# Redesigning a nanobody against an acyl carrier protein

The target is the acyl carrier protein of Blepharisma stoltei: MWSRLRFLSKPVQNHLRYMWQPISSSNSSININRYFATSLASVESAVIEQLKNAEGVEVDKVTSNCFFDEIGLDSLAEIEVLTALEEKFGITLTGEDTDEVRGVPDLVKLILSKVK

The starting binder is a nanobody, numbered sequentially like the target: EVQLLESGGGLVQAGDSLRLSCAASGRTFSSYNMGWFRQAPGKEREFVAAIRSGSGRTYYADSVKGRFTISRDNAKNTVYLQMNSLKPEDTAIYYCAANNTKEIRAIVLVEAYDYWGQGTQVTVSS

The predicted pose of the binder on its target:
């Protein structure tokens, strides 16, 4: 006993492994699963929601203008958020894409640049 | 092709420190993301720490954050894992691994790593 308690400590490794495929396997992209809500408001709302669900984040401090270090987002939690957003929007983010992302406005801009 | 060889494992008491080294040979070391993974008996291999090529940004599993430090020395083609405040739960075979993928989520994923060492045993007694 018991699986409900284990739910509270779900391994990040297993979560991040979901649906992963290497970029180099194909250059032809099929955008079947892309979310079509690509407005700034819809992307911003999705980013804020993912940040509020991230482990260790101070939910009350999450705003459309916040910086990640202001809300307690560490590097592993950031990867979790980025991965969830990759899946939600059907995009792929590289380490270089994310090097200059410091907060919600930067991340929203990055996602918008990748969707189309 | 790159070959990886871990060293520095051993038997220690809880609270002790160990430093693992991973020597790389072959291809250009500086272009690879480097990671440490571990596997306890009866469990799946799990992420411990990683350091990205280029920027050198580091990533840690929650269970080791604050206790373990990954670093790299590109001149010596070596990656290190400094393990402080060891606990019996840290007992495992520790593997060094390398990949050159650009995807950010791949840095922490076992299946994203193409090259693996043979592992070094770390045993922490209470």
């Amino acid at each position: 006993m018991w699986s409900r308690l284990r739910f509270l400590s779900k391994p990040v490794q297993n979560h991040l492994r979901y649906m992963w495929q290497p970029i180099s396997s194909s250059n032809s992209s099929i955008n079947i699963n892309r979310y079509f809500a690509t407005s700034l408001a819809s992307v911003e709302s999705a980013v804020i929601e993912q940040l509020k669900n991230a482990e260790g984040v101070e939910v009350d401090k999450v705003t459309s203008n916040c910086f990640f270090d202001e809300i307690g987002l560490d590097s592993l939690a950031e990867i979790e958020v980025l991965t969830a957003l990759e899946e939600k929007f059907g995009i792929t983010l590289t380490g270089e894409d994310t090097d200059e992302v410091r907060g919600v406005p930067d991340l929203v801009k990055l996602i918008l640049s990748k969707v189309k | 092709e790159v070959q990886l060889l871990e060293s520095g494992g051993g038997l220690v008491q809880a609270g002790d420190s160990l430093r693992l080294s991973c020597a790389a040979s072959g291809r250009t070391f500086s272009s690879y993301n480097m990671g440490w993974f571990r596997q306890a008996p009866g469990k799946e291999r799990e992420f411990v720490a990683a350091i990205r090529s280029g920027s050198g940004r580091t990533y840690y599993a929650d269970s080791v954050k604050g206790r373990f430090t990954i670093s790299r020395d590109n001149a010596k083609n070596t990656v290190y894992l400094q393990m402080n405040s060891l606990k019996p739960e840290d007992t495992a075979i520790y593997y060094c691994a390398a990949n050159n993928t650009k995807e950010i989520r791949a840095i922490v994923l076992v299946e994203a790593y193409d090259y693996w060492g043979q592992g070094t045993q770390v045993t922490v007694s209470s």

All structures and binding effects here are computed rather than measured, and they may be mistaken.

Step 1. The predicted binding outlook for I107L is neutral. In the binder's CDR3 loop, I107 only grazes the target's I79, and leucine finds no lasting contact. Elsewhere, the CDR2 loop gains contacts with the target's E96, T98 and D99, while the framework loses a salt bridge to the target's D74. These changes may roughly cancel, and the starting design stays.

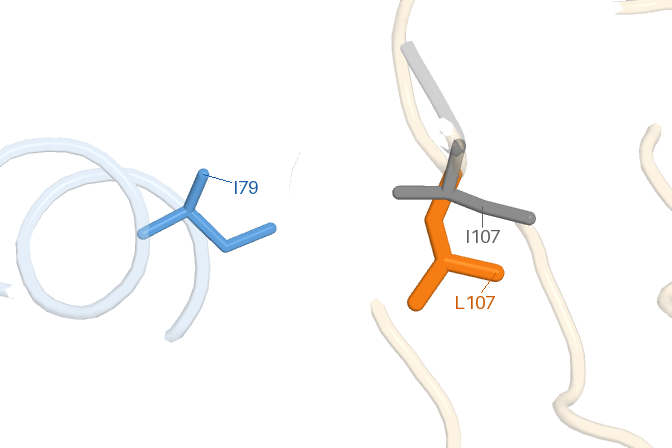
I107L beside the target's I79, with the old side chain in gray, the new one in orange and target residues in blue. Throughout, dashed lines are the polar contacts of just the one model drawn; the text goes by what most predictions agree on, which may be fewer bonds.

Step 2. Assuming the binder acquires Y59K and I107S, the complex is expected to be much less stable. Y59, in CDR2, rests against the target's S75 and I79, and the variant has no reliable placement on the target. Losing both a ring and an aliphatic side chain near I79 may be responsible, but the effects cannot be separated. Both substitutions are dropped.

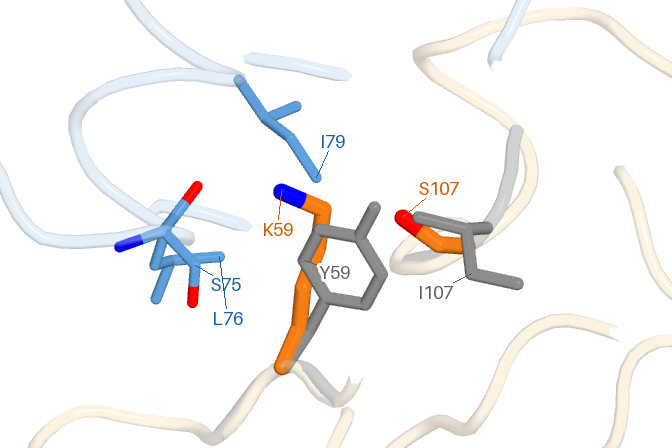
Y59K and I107S, overlaid on the earlier pose, with the target's S75, L76 and I79.

Step 3. If R105F is tested, it should come out behind the best design so far. In CDR3, R105 packs against the target's T83, whereas phenylalanine only brushes I79, T83 and E86. The binder shifts, and its E103 and I104 lose packing against the target's T92 and G95, respectively. The rigid ring seems to fit poorly along this helix, so arginine stays.

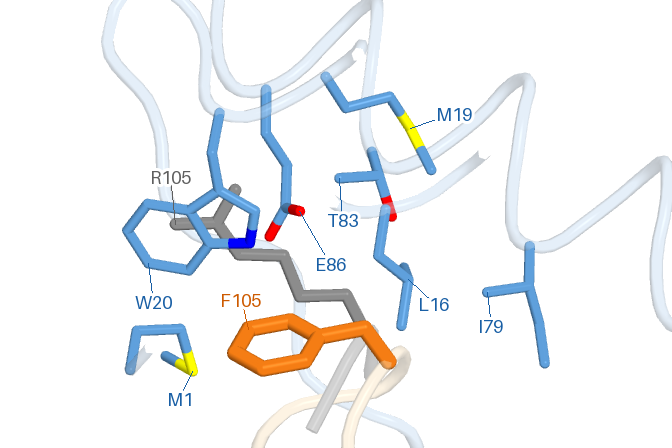
R105F with target residues including I79, T83 and E86.

Step 4. For R52Y with E111G, the predicted outlook is negative. R52, in CDR2, lies against the target's G95 and forms a salt bridge with D99. Tyrosine packs and hydrogen-bonds with G95 and E96, but the bridge disappears and the binder moves. CDR3 position 111 has no stable contact either way. The lost charge pair is the likelier cause, though glycine could also loosen the loop. Neither is kept.

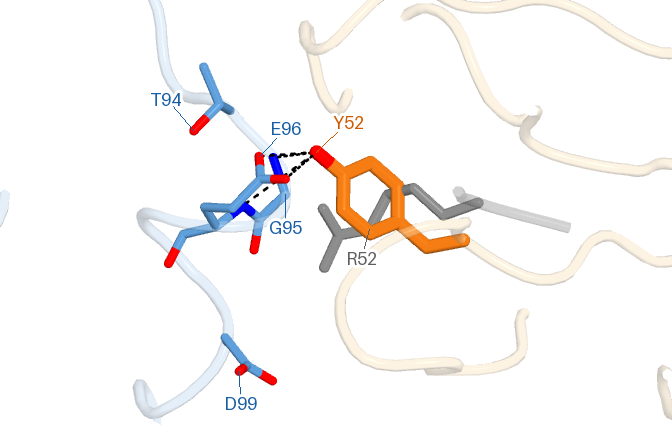
R52Y with the target's T94, G95, E96 and D99.

Step 5. With R57K and I104L, the modelled complex is about as stable as before. Lysine preserves the salt bridge from CDR2 position 57 to the target's E78. In CDR3, I104 packs against the target's L82, L93 and G95 and shares a backbone hydrogen bond with L93, while leucine retains only L82. New contacts from the binder's S55 to the target's D99, and from its V108 to the target's L76, may compensate. The starting design remains.

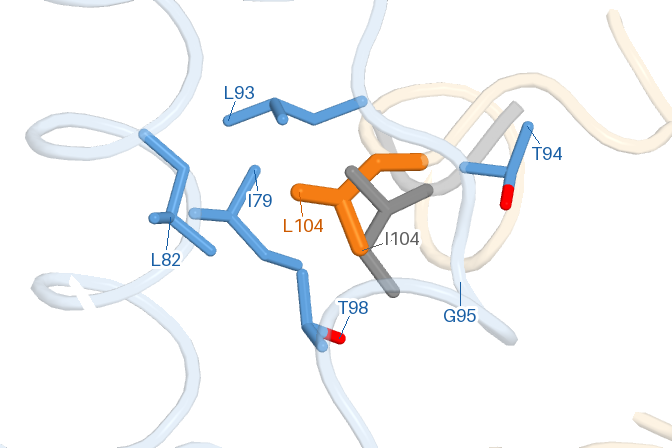
I104L with target residues including L82, L93 and G95.

Step 6. Put to the test, I104H is predicted to come out ahead of the best design so far. Histidine keeps the L82 and L93 packing and the backbone bond, gives up G95, reaches the target's I79 and T98, and hydrogen-bonds to its E86. A flat ring with polar nitrogens seems well suited to this hydrophobic patch with an acidic rim. The binder's S55 also bonds to the target's D99, but it does so in several unimproved variants too. I104H is carried forward.

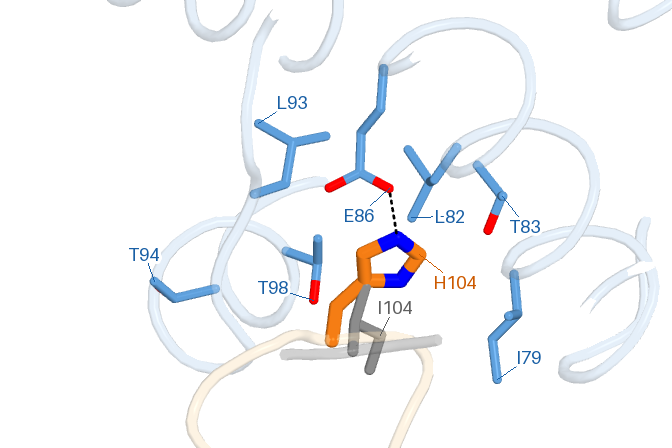
I104H with target residues including I79, L82, E86, L93 and T98.

Step 7. The computed outlook for E103Y is negative. In the H104 design, the binder's E103 in CDR3 packs against the target's W20, I23 and T92. Tyrosine holds on to T92 alone, and the binder changes position. The bulkier ring may not fit where glutamate does, and E103 stays.

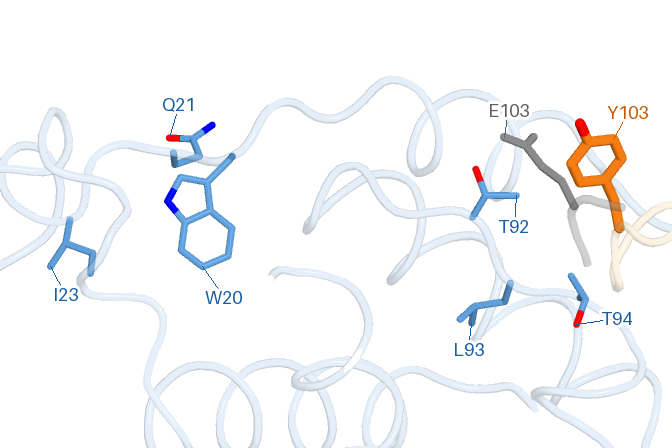
E103Y with target residues including W20, I23 and T92.

Step 8. Should the binder acquire K102D, the complex is predicted to be less stable. At this CDR3 position, both residues pack against the target's T94 and form a backbone hydrogen bond with G95, so the contacts do not explain the decline. Reversing the charge near the target's acidic E96 and D99 could add repulsion. Lysine is retained.

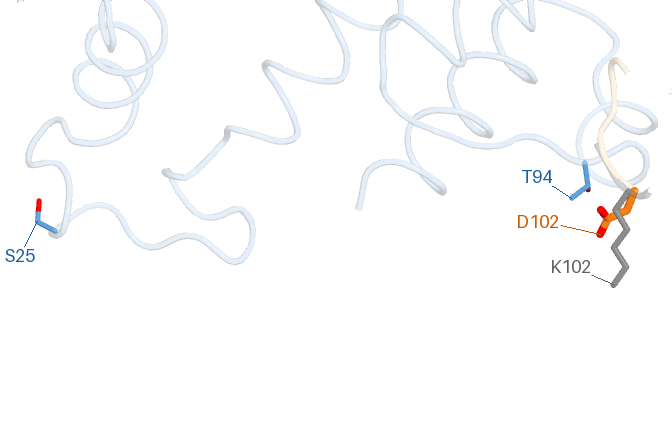
K102D with the target's S25 and T94.

Step 9. If H104K is tested, it is expected to fall far behind the best design so far. Histidine ties CDR3 to the target's I79, L82, E86, L93 and T98, and with lysine no dependable binding arrangement emerges. A full charge is probably hard to accommodate against the hydrophobic part of this patch, even with E86 nearby. H104 stays.

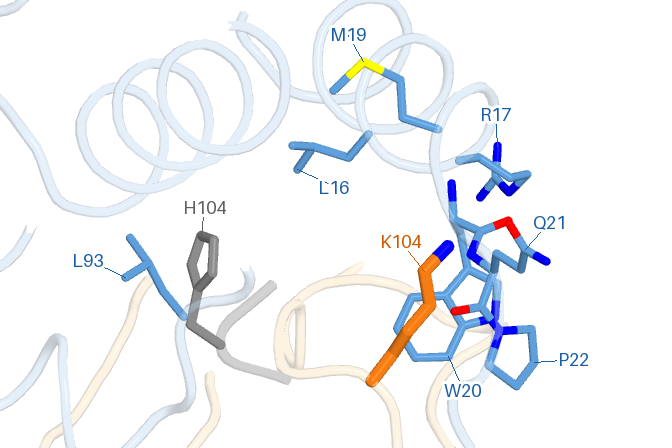
H104K, overlaid on the earlier pose, with target residues including W20, Q21 and L93.

Step 10. S55R with Y59R, both in CDR2, has a strongly negative predicted outlook. Position 55 trades its hydrogen bond to the target's D99 for a salt bridge to E100. R59 still packs against the target's S75 and I79 and adds a bridge to E78. However, the binder's H104 loses its backbone bond to the target's L93. The new charge pairs may come at the expense of how CDR3 sits, and both substitutions are discarded.

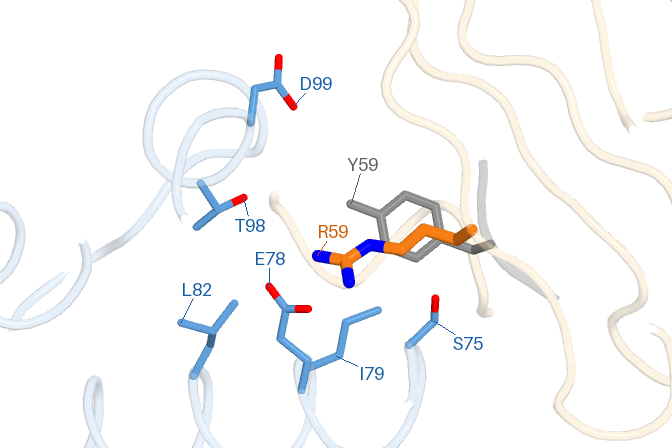
Y59R with target residues including S75, E78 and I79.

Step 11. Assuming the binder takes on R52E and Y59H, the modelled complex becomes far less stable. It has no trustworthy pose, so new contacts cannot be read. Glutamate replaces the salt-bridge partner of the target's D99 with a like charge, while histidine shrinks the ring lying on its S75 and I79. Either could contribute, and neither is kept.

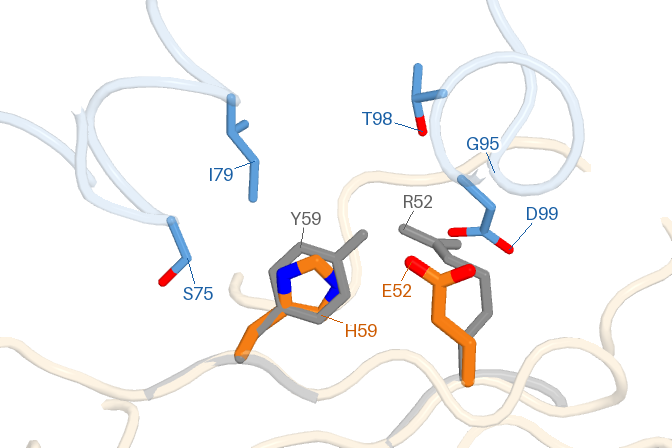
R52E and Y59H, overlaid on the earlier pose, with target residues including S75, I79, G95 and D99.

Step 12. Tested alone, R52V should land far behind the best design so far. Valine is too short and nonpolar to reproduce arginine's bridge to the target's D99, and the binder no longer settles convincingly on the target. Since nothing else is substituted, this suggests that R52 is an anchor. It stays.

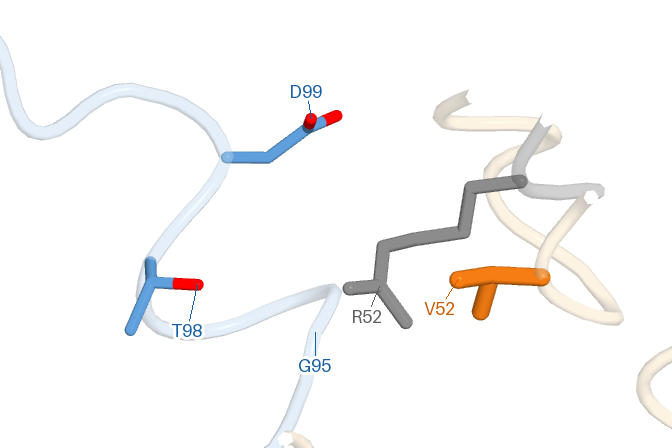
R52V with the target's G95, T98 and D99.

Step 13. The predicted outlook for Y59H by itself is negative. Tyrosine covers the target's S75 and I79, whereas the smaller, more polar histidine reaches only S75. The lost hydrophobic contact probably explains the decline, and Y59H is dropped. This milder result also suggests that R52E contributes to the large loss in step 11.

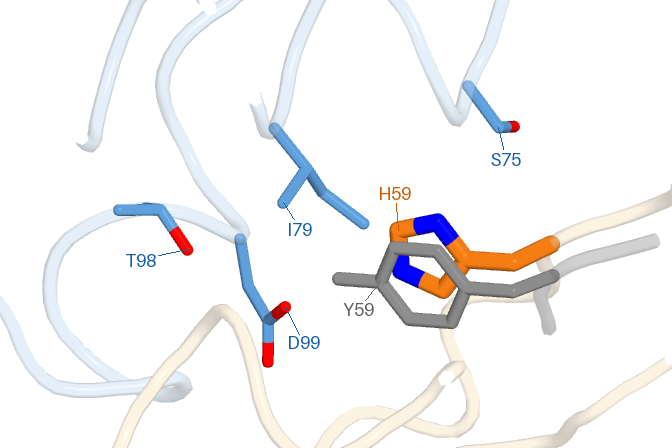
Y59H with the target's S75, I79, T98 and D99.

Step 14. If the binder acquires L109E, the complex is expected to be about as stable as before. In CDR3, L109 packs against the target's L16. Glutamate has no persistent contact and the binder shifts, so the L16 contact appears dispensable. With nothing gained, leucine stays.

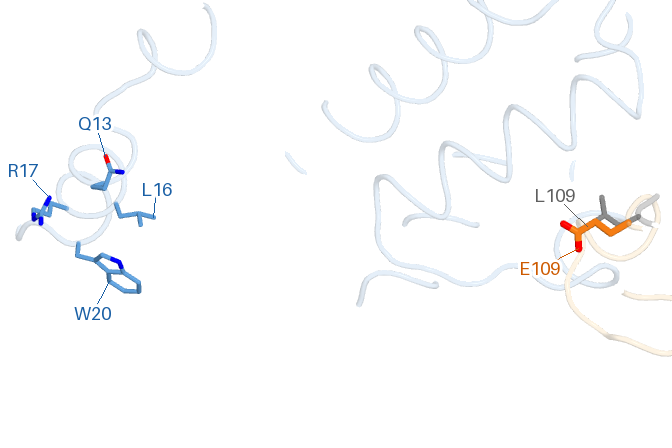
L109E with the target's Q13, L16, R17 and W20.

Step 15. In a test, R52E with V110P is predicted to trail the best design so far by a wide margin. V110, in CDR3, has no regular contact to lose, though proline could distort the loop. R52E again removes the bridge to the target's D99, and again no credible pose results. The charge reversal is the main suspect, and both substitutions are dropped.

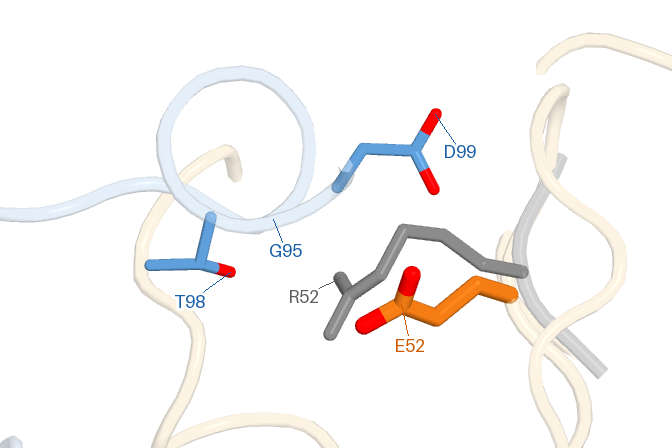
R52E with the target's G95, T98 and D99.

Step 16. The computed outlook for I107R is strongly negative. Where isoleucine just skims the target's I79, arginine forms a salt bridge with E78 and a hydrogen bond with T98. The binder moves and picks up other contacts, but its Y59 leaves the target's I79 and its H104 loses the backbone bond to the target's L93. As in step 10, a new salt bridge seems poor compensation for that bond. I107 stays.

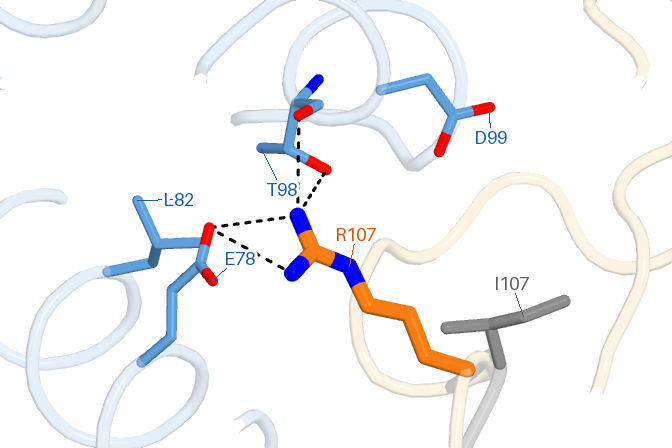
I107R, with the old binder overlaid on the new pose, beside the target's E78, L82, T98 and D99.

Step 17. Assuming the binder acquires G54K and Y59F, both in CDR2, the complex is predicted to be more stable. G54 has no consistent contact, while lysine packs against the target's E96 and forms a salt bridge with it. Phenylalanine keeps tyrosine's packing on the target's S75 and I79, suggesting that the hydroxyl is unnecessary. The binder's R52 also gains packing on the target's D99, and its R57 gains a bridge to that residue. Better charge matching is a plausible reason, though neither substitution is tried alone. Both are carried forward.

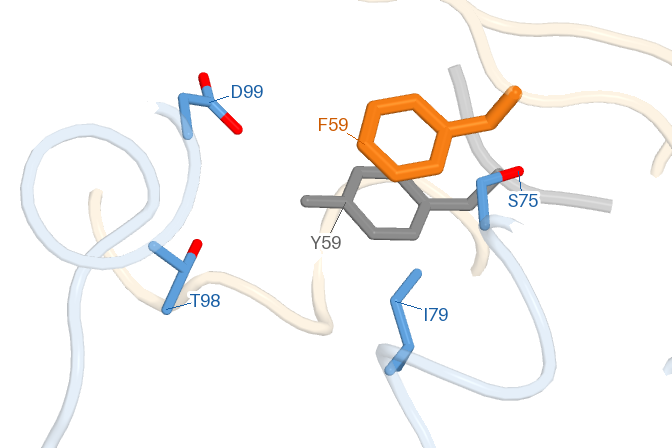
Y59F with the target's S75, I79, T98 and D99.

The best design overall combines G54K, Y59F and I104H. It is predicted to bind much better than the starting nanobody, with a confidently modelled interface: EVQLLESGGGLVQAGDSLRLSCAASGRTFSSYNMGWFRQAPGKEREFVAAIRSKSGRTFYADSVKGRFTISRDNAKNTVYLQMNSLKPEDTAIYYCAANNTKEHRAIVLVEAYDYWGQGTQVTVSS

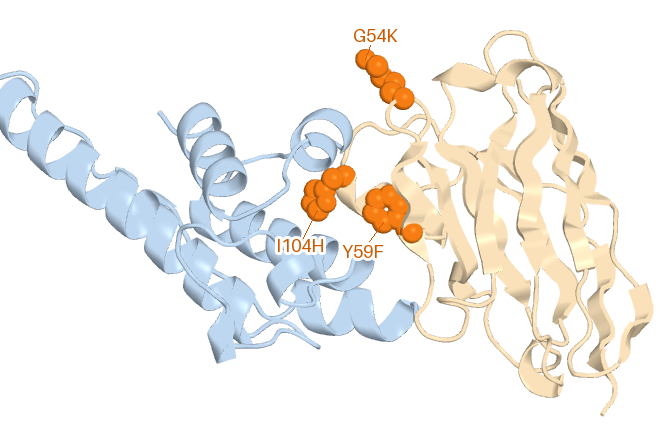
The final complex, with the target in pale blue, the binder in pale orange and side chains that differ from the start as orange spheres.

For this target, the predictions favor a binder that meets the acidic E78, E96 and D99 with a basic CDR2. Arginine at binder position 52 looks especially important, since every variant replacing it fares worse. It is supported by lysine at 54, a small hydrogen-bonding serine at 55 and a positive side chain at 57. Position 59 appears to need a ring large enough to cover the target's S75 and I79, such as phenylalanine or tyrosine.

In CDR3, the predictions favor histidine at 104, packing against the target's I79, L82 and L93 while hydrogen-bonding to E86. The binder's K102 and H104 also make backbone bonds to the target's G95 and L93, which look worth protecting. Position 107 tolerates leucine as well as isoleucine, and 109 tolerates glutamate.

The predictions argue against acidic residues at binder positions 52 and 102, the aromatic replacements tried at 103 and 105, lysine at 104 and arginine at 107. Even on this acidic surface, added positive charge appears useful only where it leaves the existing packing and backbone bonds in place.